# Reading side chains at the CFAP20 interface

The binder covers a patch of bovine cilia- and flagella-associated protein 20 (CFAP20) built mainly from strands and loops. The strands display positively charged side chains, while the surrounding loops offer aromatic rings.

Target sequence: MFKNTFQSGFLSILYSIGSKPLQIWDKKVRNGHIKRITDNDIQSLVLEIEGTNVSTTYITCPADPKKTLGIKLPFLVMIIKNLKKYFTFEVQVLDDKNVRRRFRASNYQSTTRVKPFICTMPMRLDDGWNQIQFNLSDFTRRAYGTNYIETLRVQIHANCRIRRVYFSDRLYSEDELPAEFKLYLPVQNKAKQ

Starting minibinder, 73 residues: GRLRFTRADRREYRREYRQMLRDIRRATRRFGRLVRAGRATEGKYLIFEDAIDEAEIAFLEFVRLLIERVAAR

Folding the sequences together gives this model.
Amino acid sequence: MFKNTFQSGFLSILYSIGSKPLQIWDKKVRNGHIKRITDNDIQSLVLEIEGTNVSTTYITCPADPKKTLGIKLPFLVMIIKNLKKYFTFEVQVLDDKNVRRRFRASNYQSTTRVKPFICTMPMRLDDGWNQIQFNLSDFTRRAYGTNYIETLRVQIHANCRIRRVYFSDRLYSEDELPAEFKLYLPVQNKAKQ
Amino acid sequence: GRLRFTRADRREYRREYRQMLRDIRRATRRFGRLVRAGRATEGKYLIFEDAIDEAEIAFLEFVRLLIERVAAR
């Protein structure tokens, strides 16, 4: 989808504020929900993914299973809230050996397992809102001894709330982020006072 | 068009399929022991479910690469 586009700085694939936050995503729901709600901690709209079984309620990007993202930017950043329930996400990348590698992270795994096509790793979320930063080039090199080429697919399961999912060419500090990439909208938000 | 698999291709396919079945059986037995001991938890179930997925992903990705290789001949 993005393979033939210029890619530098930031590339957003999900933003909870907007008319169609899931425009490039497909969703699957079983015994759960995916809906936009107001989060009291940030007093703003977020996408909530909640379900009784992690594996059966999720969003996946691109929507078409025959397509791939083609995103070359090496940092995947997710702004997500811990719901104190089980949570999983997965990213599929292409490496320089032309092999598709899946990185799956969850809060119920205790050990990392590296297999030829999938690396499963533990991930702990802090209470509240988190900025999760994934250096896909580093993970690919460390897990497989190969070089990251591009991201093919991102899949996010229950249970979480999502503000934004984006890729970047490097890690940026909070002060460097454009206003629309920050967890709180800057300056004019005096309603908390 | 129809794909032409050699005897070596079919042997390779069968070997990987049997490996998937062994991995699934191992994961199923491990979780079954927890159930019988009264020690199964939702977290342990999710670990078991991940192990099944890992075995299936390994086989399906192998098959995809095999198909690409055969189609390129």

Every structure and change in binding described here comes from prediction, not measurement.

The starting binder meets the target through its second helix. Its Asp50, Asp53, Glu54 and Glu61 form salt bridges with target arginines. Toward one end, binder Leu46 rests against target Val54, Tyr86 and Tyr108; toward the other, binder Leu65 meets target Phe117. Each mutant is made from the baseline, the best design so far, and compared with it.

## Histidine in place of Glu49, asparagine in place of Ala58

With these substitutions, the modelled interaction gets stronger. Binder Ala58 only grazes target Phe117, whereas Asn58 lies against Lys115 and Phe117 and hydrogen bonds to the Phe117 backbone. Binder His49 gives up the glutamate's hydrogen bond to target Ser55. Elsewhere, binder Asp23 on the first helix gains a salt bridge with target Lys115. The asparagine's amide plausibly supplies the benefit, though neither change is tested alone. Both enter the baseline.

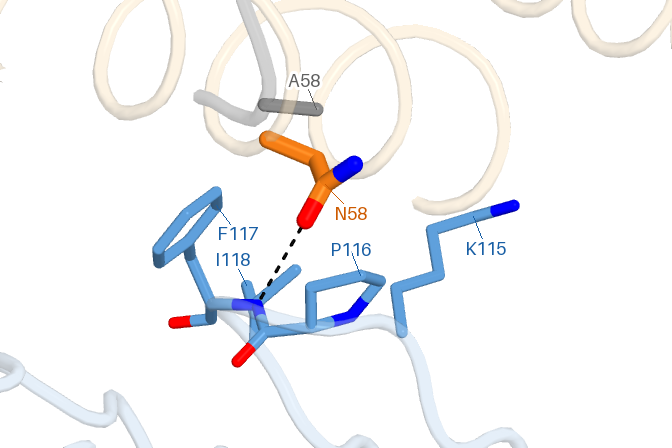
Asparagine in place of Ala58 beside target Lys115, Pro116, Phe117 and Ile118, with the old side chain gray, the new one orange and target residues blue. In every panel, a dashed line is a polar contact in that particular model; some don't hold up in repeat predictions, and the text doesn't count them.

## Asparagine in place of His49, tryptophan in place of Asp50

This mutant probably ranks lower. Binder Asn49 restores a hydrogen bond to target Ser55. Binder Trp50 spreads across target residues including Val54, Arg104 and His157 and still hydrogen bonds to Tyr108, but it forfeits the aspartate's salt bridge with Arg104 and hydrogen bond to Gln109. Broader packing may not repay those polar losses. The baseline stands.

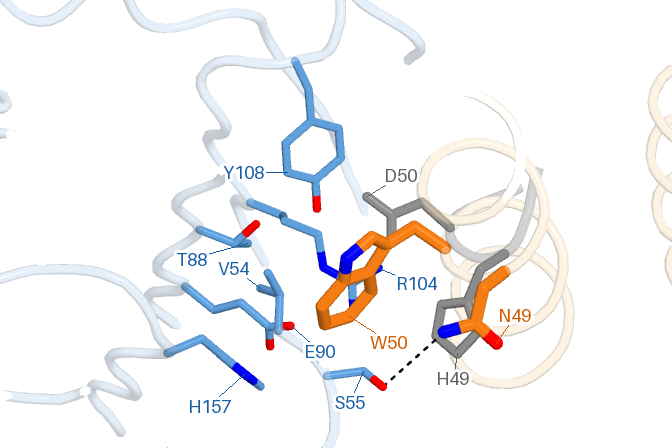
Tryptophan in place of Asp50 and asparagine in place of His49, near target Ser55, Arg104, Tyr108 and His157.

## Tryptophan in place of Glu54 and Glu61, methionine in place of Leu65

These substitutions are expected to hurt badly. In the baseline, binder Glu54 and Glu61 pair with target Arg113 and Arg100 respectively, and binder Leu65 touches target Phe117. The mutant cannot be placed reliably, so its contacts are unknown. Trading charge partners for bulky neutral rings is a plausible cause, and none of the changes is kept.

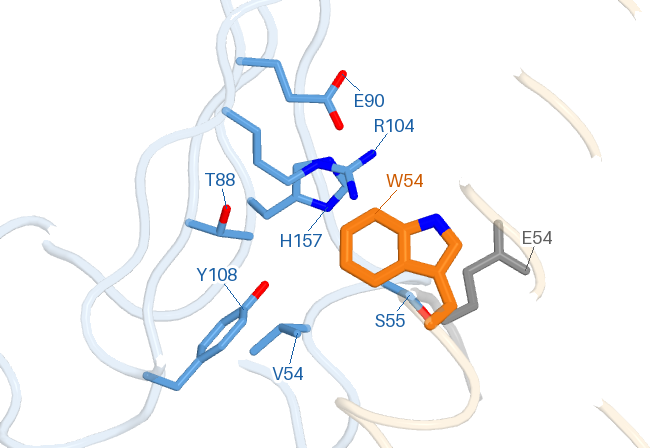
Tryptophan in place of Glu54, with the old binder overlaid on the new pose near target Ser55, Arg104 and Tyr108.

## Phenylalanine in place of Asp53 and Glu54, glutamine in place of Asn58

The modelled interaction gets weaker. Binder Asp53 and Glu54 take their salt bridges to target Arg104 and Arg113 with them, and the binder settles differently, with both new rings against Arg104. Binder Gln58 hydrogen bonds to the backbone of target Thr52 and Val54 instead of Phe117. The shift suggests that the original polar residues help position the helix, and the baseline retains them.

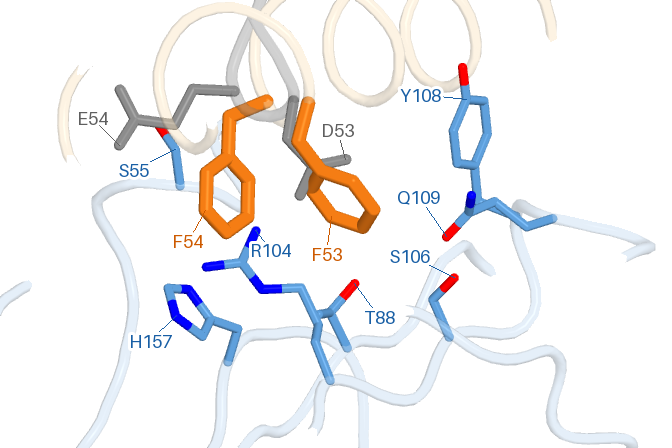
Phenylalanine in place of Asp53 and Glu54, with the old binder overlaid on the new pose near target Thr88, Arg104 and Tyr108.

## Tyrosine in place of Glu54, glutamine in place of Glu61, aspartate in place of Phe62

This combination ranks far lower. The binder again moves: its Tyr54 meets target Ser55, and its Gln61 reaches target Tyr86 and the backbone of Thr52 and Val54. Neither can reproduce the glutamates' salt bridges. Binder Phe62 brushes target Phe117 in the baseline, but Asp62 finds no lasting partner. An acid added elsewhere apparently cannot replace acids that face arginines. The mutant is discarded.

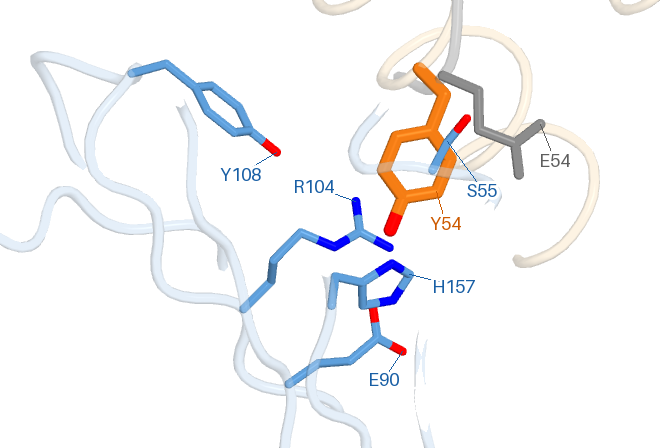
Tyrosine in place of Glu54, with the old binder superimposed on the new pose beside target Ser55, Arg104 and His157.

## Aspartate in place of Thr41, glutamine in place of His49, histidine in place of Asp50

Together, these changes weaken the modelled interaction. Binder position 41, in a loop, has no stable target contact either way, while Gln49 hydrogen bonds to target Ser55. Binder His50 hydrogen bonds to target Arg104 and Tyr108 but lacks the aspartate's salt bridge and its bond to Gln109. As with tryptophan, the likely cost is the missing carboxylate. The baseline is unchanged.

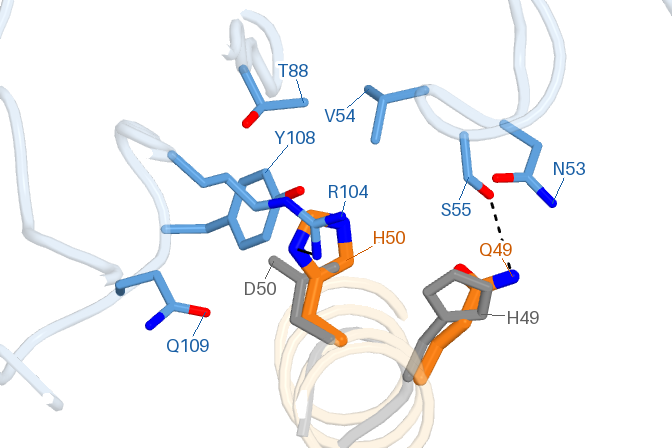
Histidine in place of Asp50 and glutamine in place of His49, with target Ser55, Arg104, Tyr108 and Gln109.

## Tyrosine in place of Glu16, aspartate in place of Glu54, leucine in place of Glu68

This mutant ranks higher. Binder Asp54 keeps the negative charge on a shorter side chain, pairing with target Arg104 instead of Arg113. It stays against Lys115 and Ile118 but loses Thr120, and binder Asp50 loses its own bridge to Arg104. Binder Tyr16 lightly touches target Pro116 and Phe117, while position 68 has no steady contact before or after. These mixed changes do not clearly explain the gain. All three substitutions carry forward.

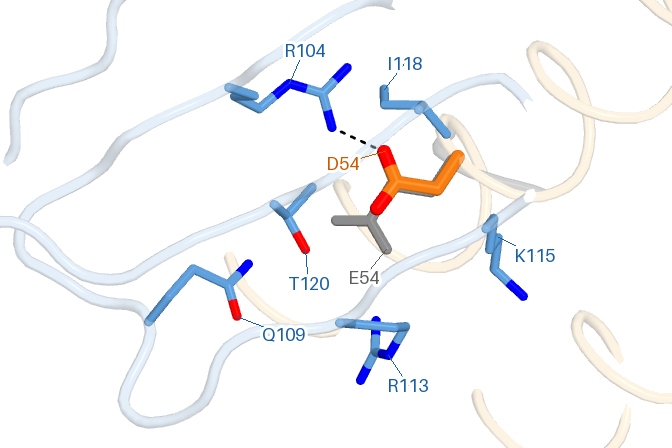
Aspartate in place of Glu54 among target Arg104, Arg113, Lys115, Ile118 and Thr120.

## Alanine in place of Ile47, phenylalanine in place of Asp54, glutamine in place of Glu61

The modelled interaction becomes much weaker. Binder Ala47 loses the isoleucine's contact with target Tyr108. In an altered pose, binder Phe54 lies against target Ser55, Arg104 and His157, and binder Gln61 leaves Arg100 for target Thr52 and Tyr86. Removing the acids at 54 and 61 again accompanies displacement, consistent with an anchoring role. Nothing is carried forward.

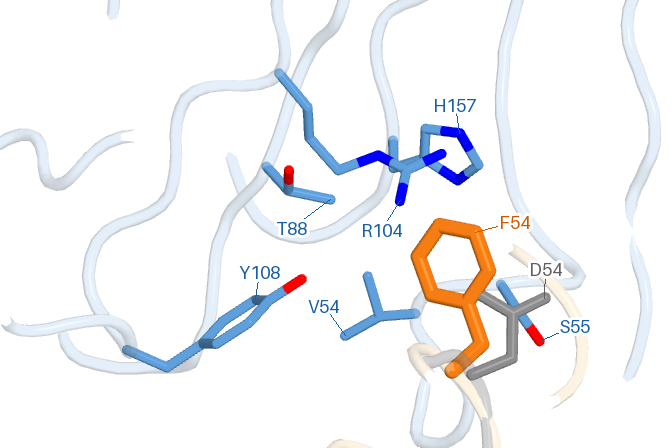
Phenylalanine in place of Asp54, with the old binder overlaid on the new pose near target Ser55, Arg104 and His157.

## Valine in place of Tyr45 and Leu65, arginine in place of Leu60

These substitutions are expected to help greatly. Binder positions 45 and 60 make no lasting target contact in either form, and Val65 meets target Phe117 as leucine does. The gains appear elsewhere: binder Asp50 recovers its salt bridge with target Arg104, binder Asp54 hydrogen bonds to target Thr120, and binder Asn58 settles against target Phe117. The helix may seat better, but the substituted residues' own contacts do not explain so large an effect. This mutant becomes the baseline.

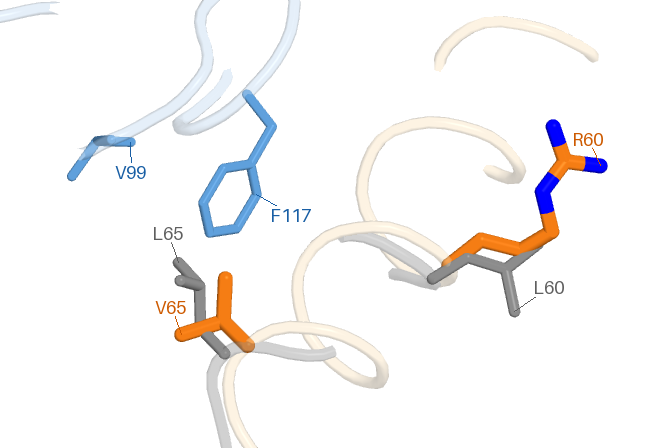
Valine in place of Leu65 and arginine in place of Leu60, with target Val99 and Phe117.

## Serine in place of Arg30, glutamine in place of Leu68

The ranking is essentially unchanged. Neither binder position, 30 on the first helix or 68 on the second, steadily engages the target before or after, which may explain the tolerance. Binder Tyr16 gains packing against target Phe117 without evident benefit. The baseline stays.

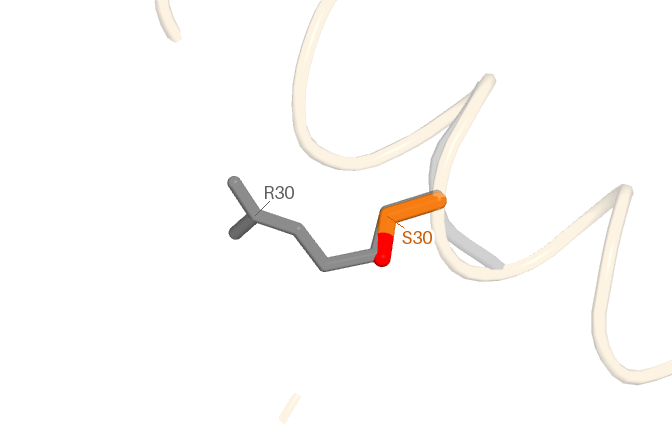
Serine in place of Arg30, with no target residue near enough to draw.

## Leucine in place of Glu42, methionine in place of Leu46, tryptophan in place of Phe62

This set is expected to hurt. Binder Leu42 makes fuller contact with target Tyr86, and Met46 preserves the packing against target Tyr86 and Tyr108. Binder Trp62 reaches target Pro116 as well as Phe117, but binder Val65 loses Phe117, and binder Arg26 approaches the like charge of target Lys115. Crowding and repulsion may outweigh the added contact. The substitutions are dropped.

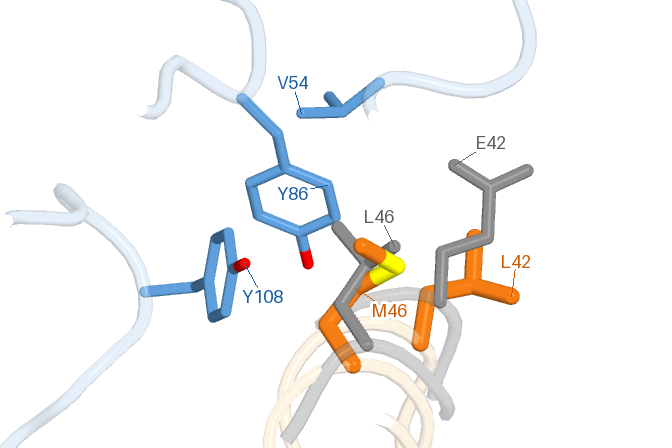
Methionine in place of Leu46 and leucine in place of Glu42, beside target Val54, Tyr86 and Tyr108.

## Tryptophan in place of Tyr16, glutamate in place of Asp54, leucine in place of Val65

The modelled interaction stays about as strong. Binder Trp16 rests more fully on target Pro116 and Phe117, and Leu65 keeps its position's contact with Phe117, but binder Asn58 and Phe62 lose their packing there. Baseline Asp54 now bridges target Arg104 and Arg113, whereas Glu54 bridges only Arg113, and binder Asp50 also loses its Arg104 bridge. Gains and losses may cancel, and either acid seems acceptable at 54. The baseline is retained.

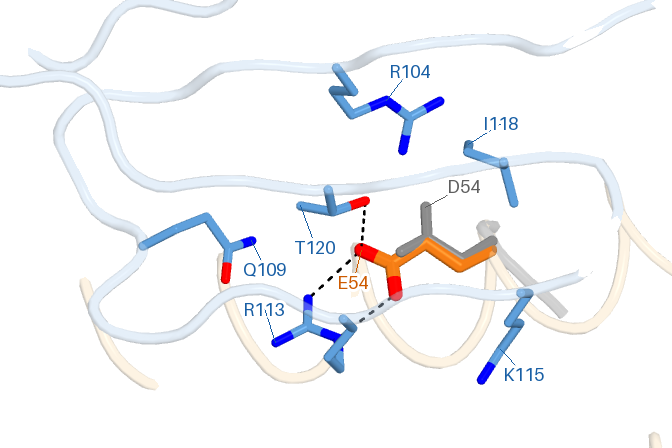
Glutamate in place of Asp54 among target Arg104, Arg113, Lys115 and Thr120.

## Tyrosine in place of Ile47, methionine in place of Asn58, glutamine in place of Arg64

This mutant ranks far lower. In the baseline, binder Ile47 touches target Tyr108, binder Asn58 bonds to the target's Phe117 backbone, and binder Arg64 lies against target Arg100 despite their like charges. Methionine's side chain cannot donate that hydrogen bond, but with no trustworthy pose for the mutant, the cause remains uncertain. None of the changes is adopted.

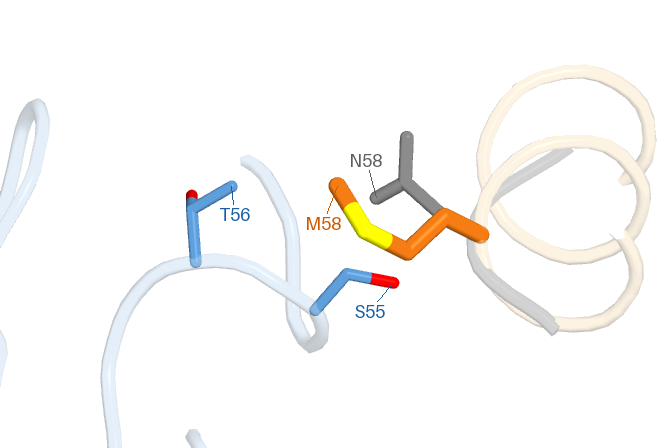
Methionine in place of Asn58, with the old binder superimposed on the new pose near target Ser55 and Thr56.

## Tryptophan in place of Gly43, methionine in place of Asp54

With this pair, the modelled interaction gets weaker. Binder Trp43 trades the glycine's backbone hydrogen bond to target Tyr86 for packing against Tyr86 and Tyr108 and a bond to the Tyr108 backbone. Binder Met54 lies along target Arg113, Val114, Lys115, Ile118 and Thr120 but forms no salt bridge. Lost charge pairing is again a likely cost, though the tryptophan may contribute. The baseline holds.

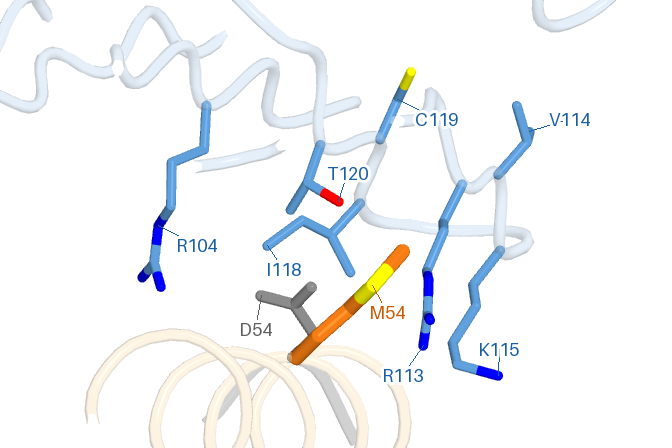
Methionine in place of Asp54, with target Arg104, Arg113, Lys115, Ile118 and Thr120.

## The resulting design

The best design is the baseline formed by valine in place of Tyr45 and Leu65 and arginine in place of Leu60. It also carries Tyr16, His49, Asp54, Asn58 and Leu68. It ranks far above the start, and its interface is predicted with confidence.

Final sequence: GRLRFTRADRREYRRYYRQMLRDIRRATRRFGRLVRAGRATEGKVLIFHDAIDDAEINFREFVRVLILRVAAR

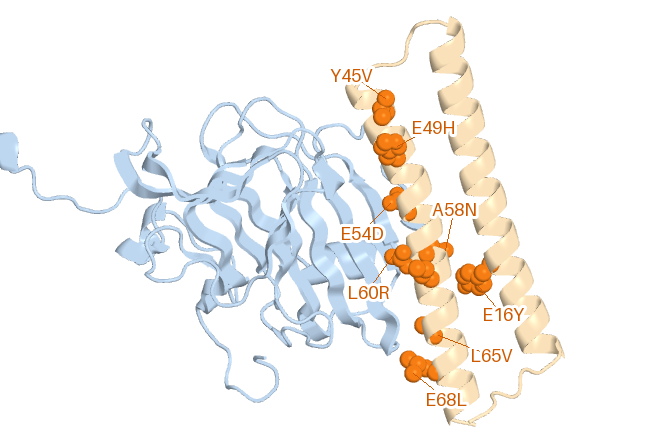
The whole final complex, with the target pale blue, the binder pale orange and side chains that differ from the start as orange spheres.

## What this target wants from a binder

The predictions favor an acidic helix face. Binder Asp50, Asp53 and Asp54 gather around target Arg104, with Asp54 also reaching Arg113; glutamate appears tolerable at 54 too. Binder Glu61 pairs with target Arg100, and binder Asp23 with target Lys115. At binder position 58, they favor asparagine, a compact hydrogen bond donor for the target's Phe117 backbone.

Hydrophobic side chains complete the interface: binder Leu46 and Ile47 against target Tyr108, binder Ile57 against target Arg102 and Ile118, and binder Phe62 and Val65 against target Phe117. Binder Gly43 offers its backbone to target Tyr86.

The predictions disfavor replacing the central acids with aromatic or other neutral residues, lengthening the side chain at 58, or adding bulk at 43 and 62, even when packing increases. Because the substitutions come in groups, these preferences are inferences, best supported for keeping an acid at binder position 54.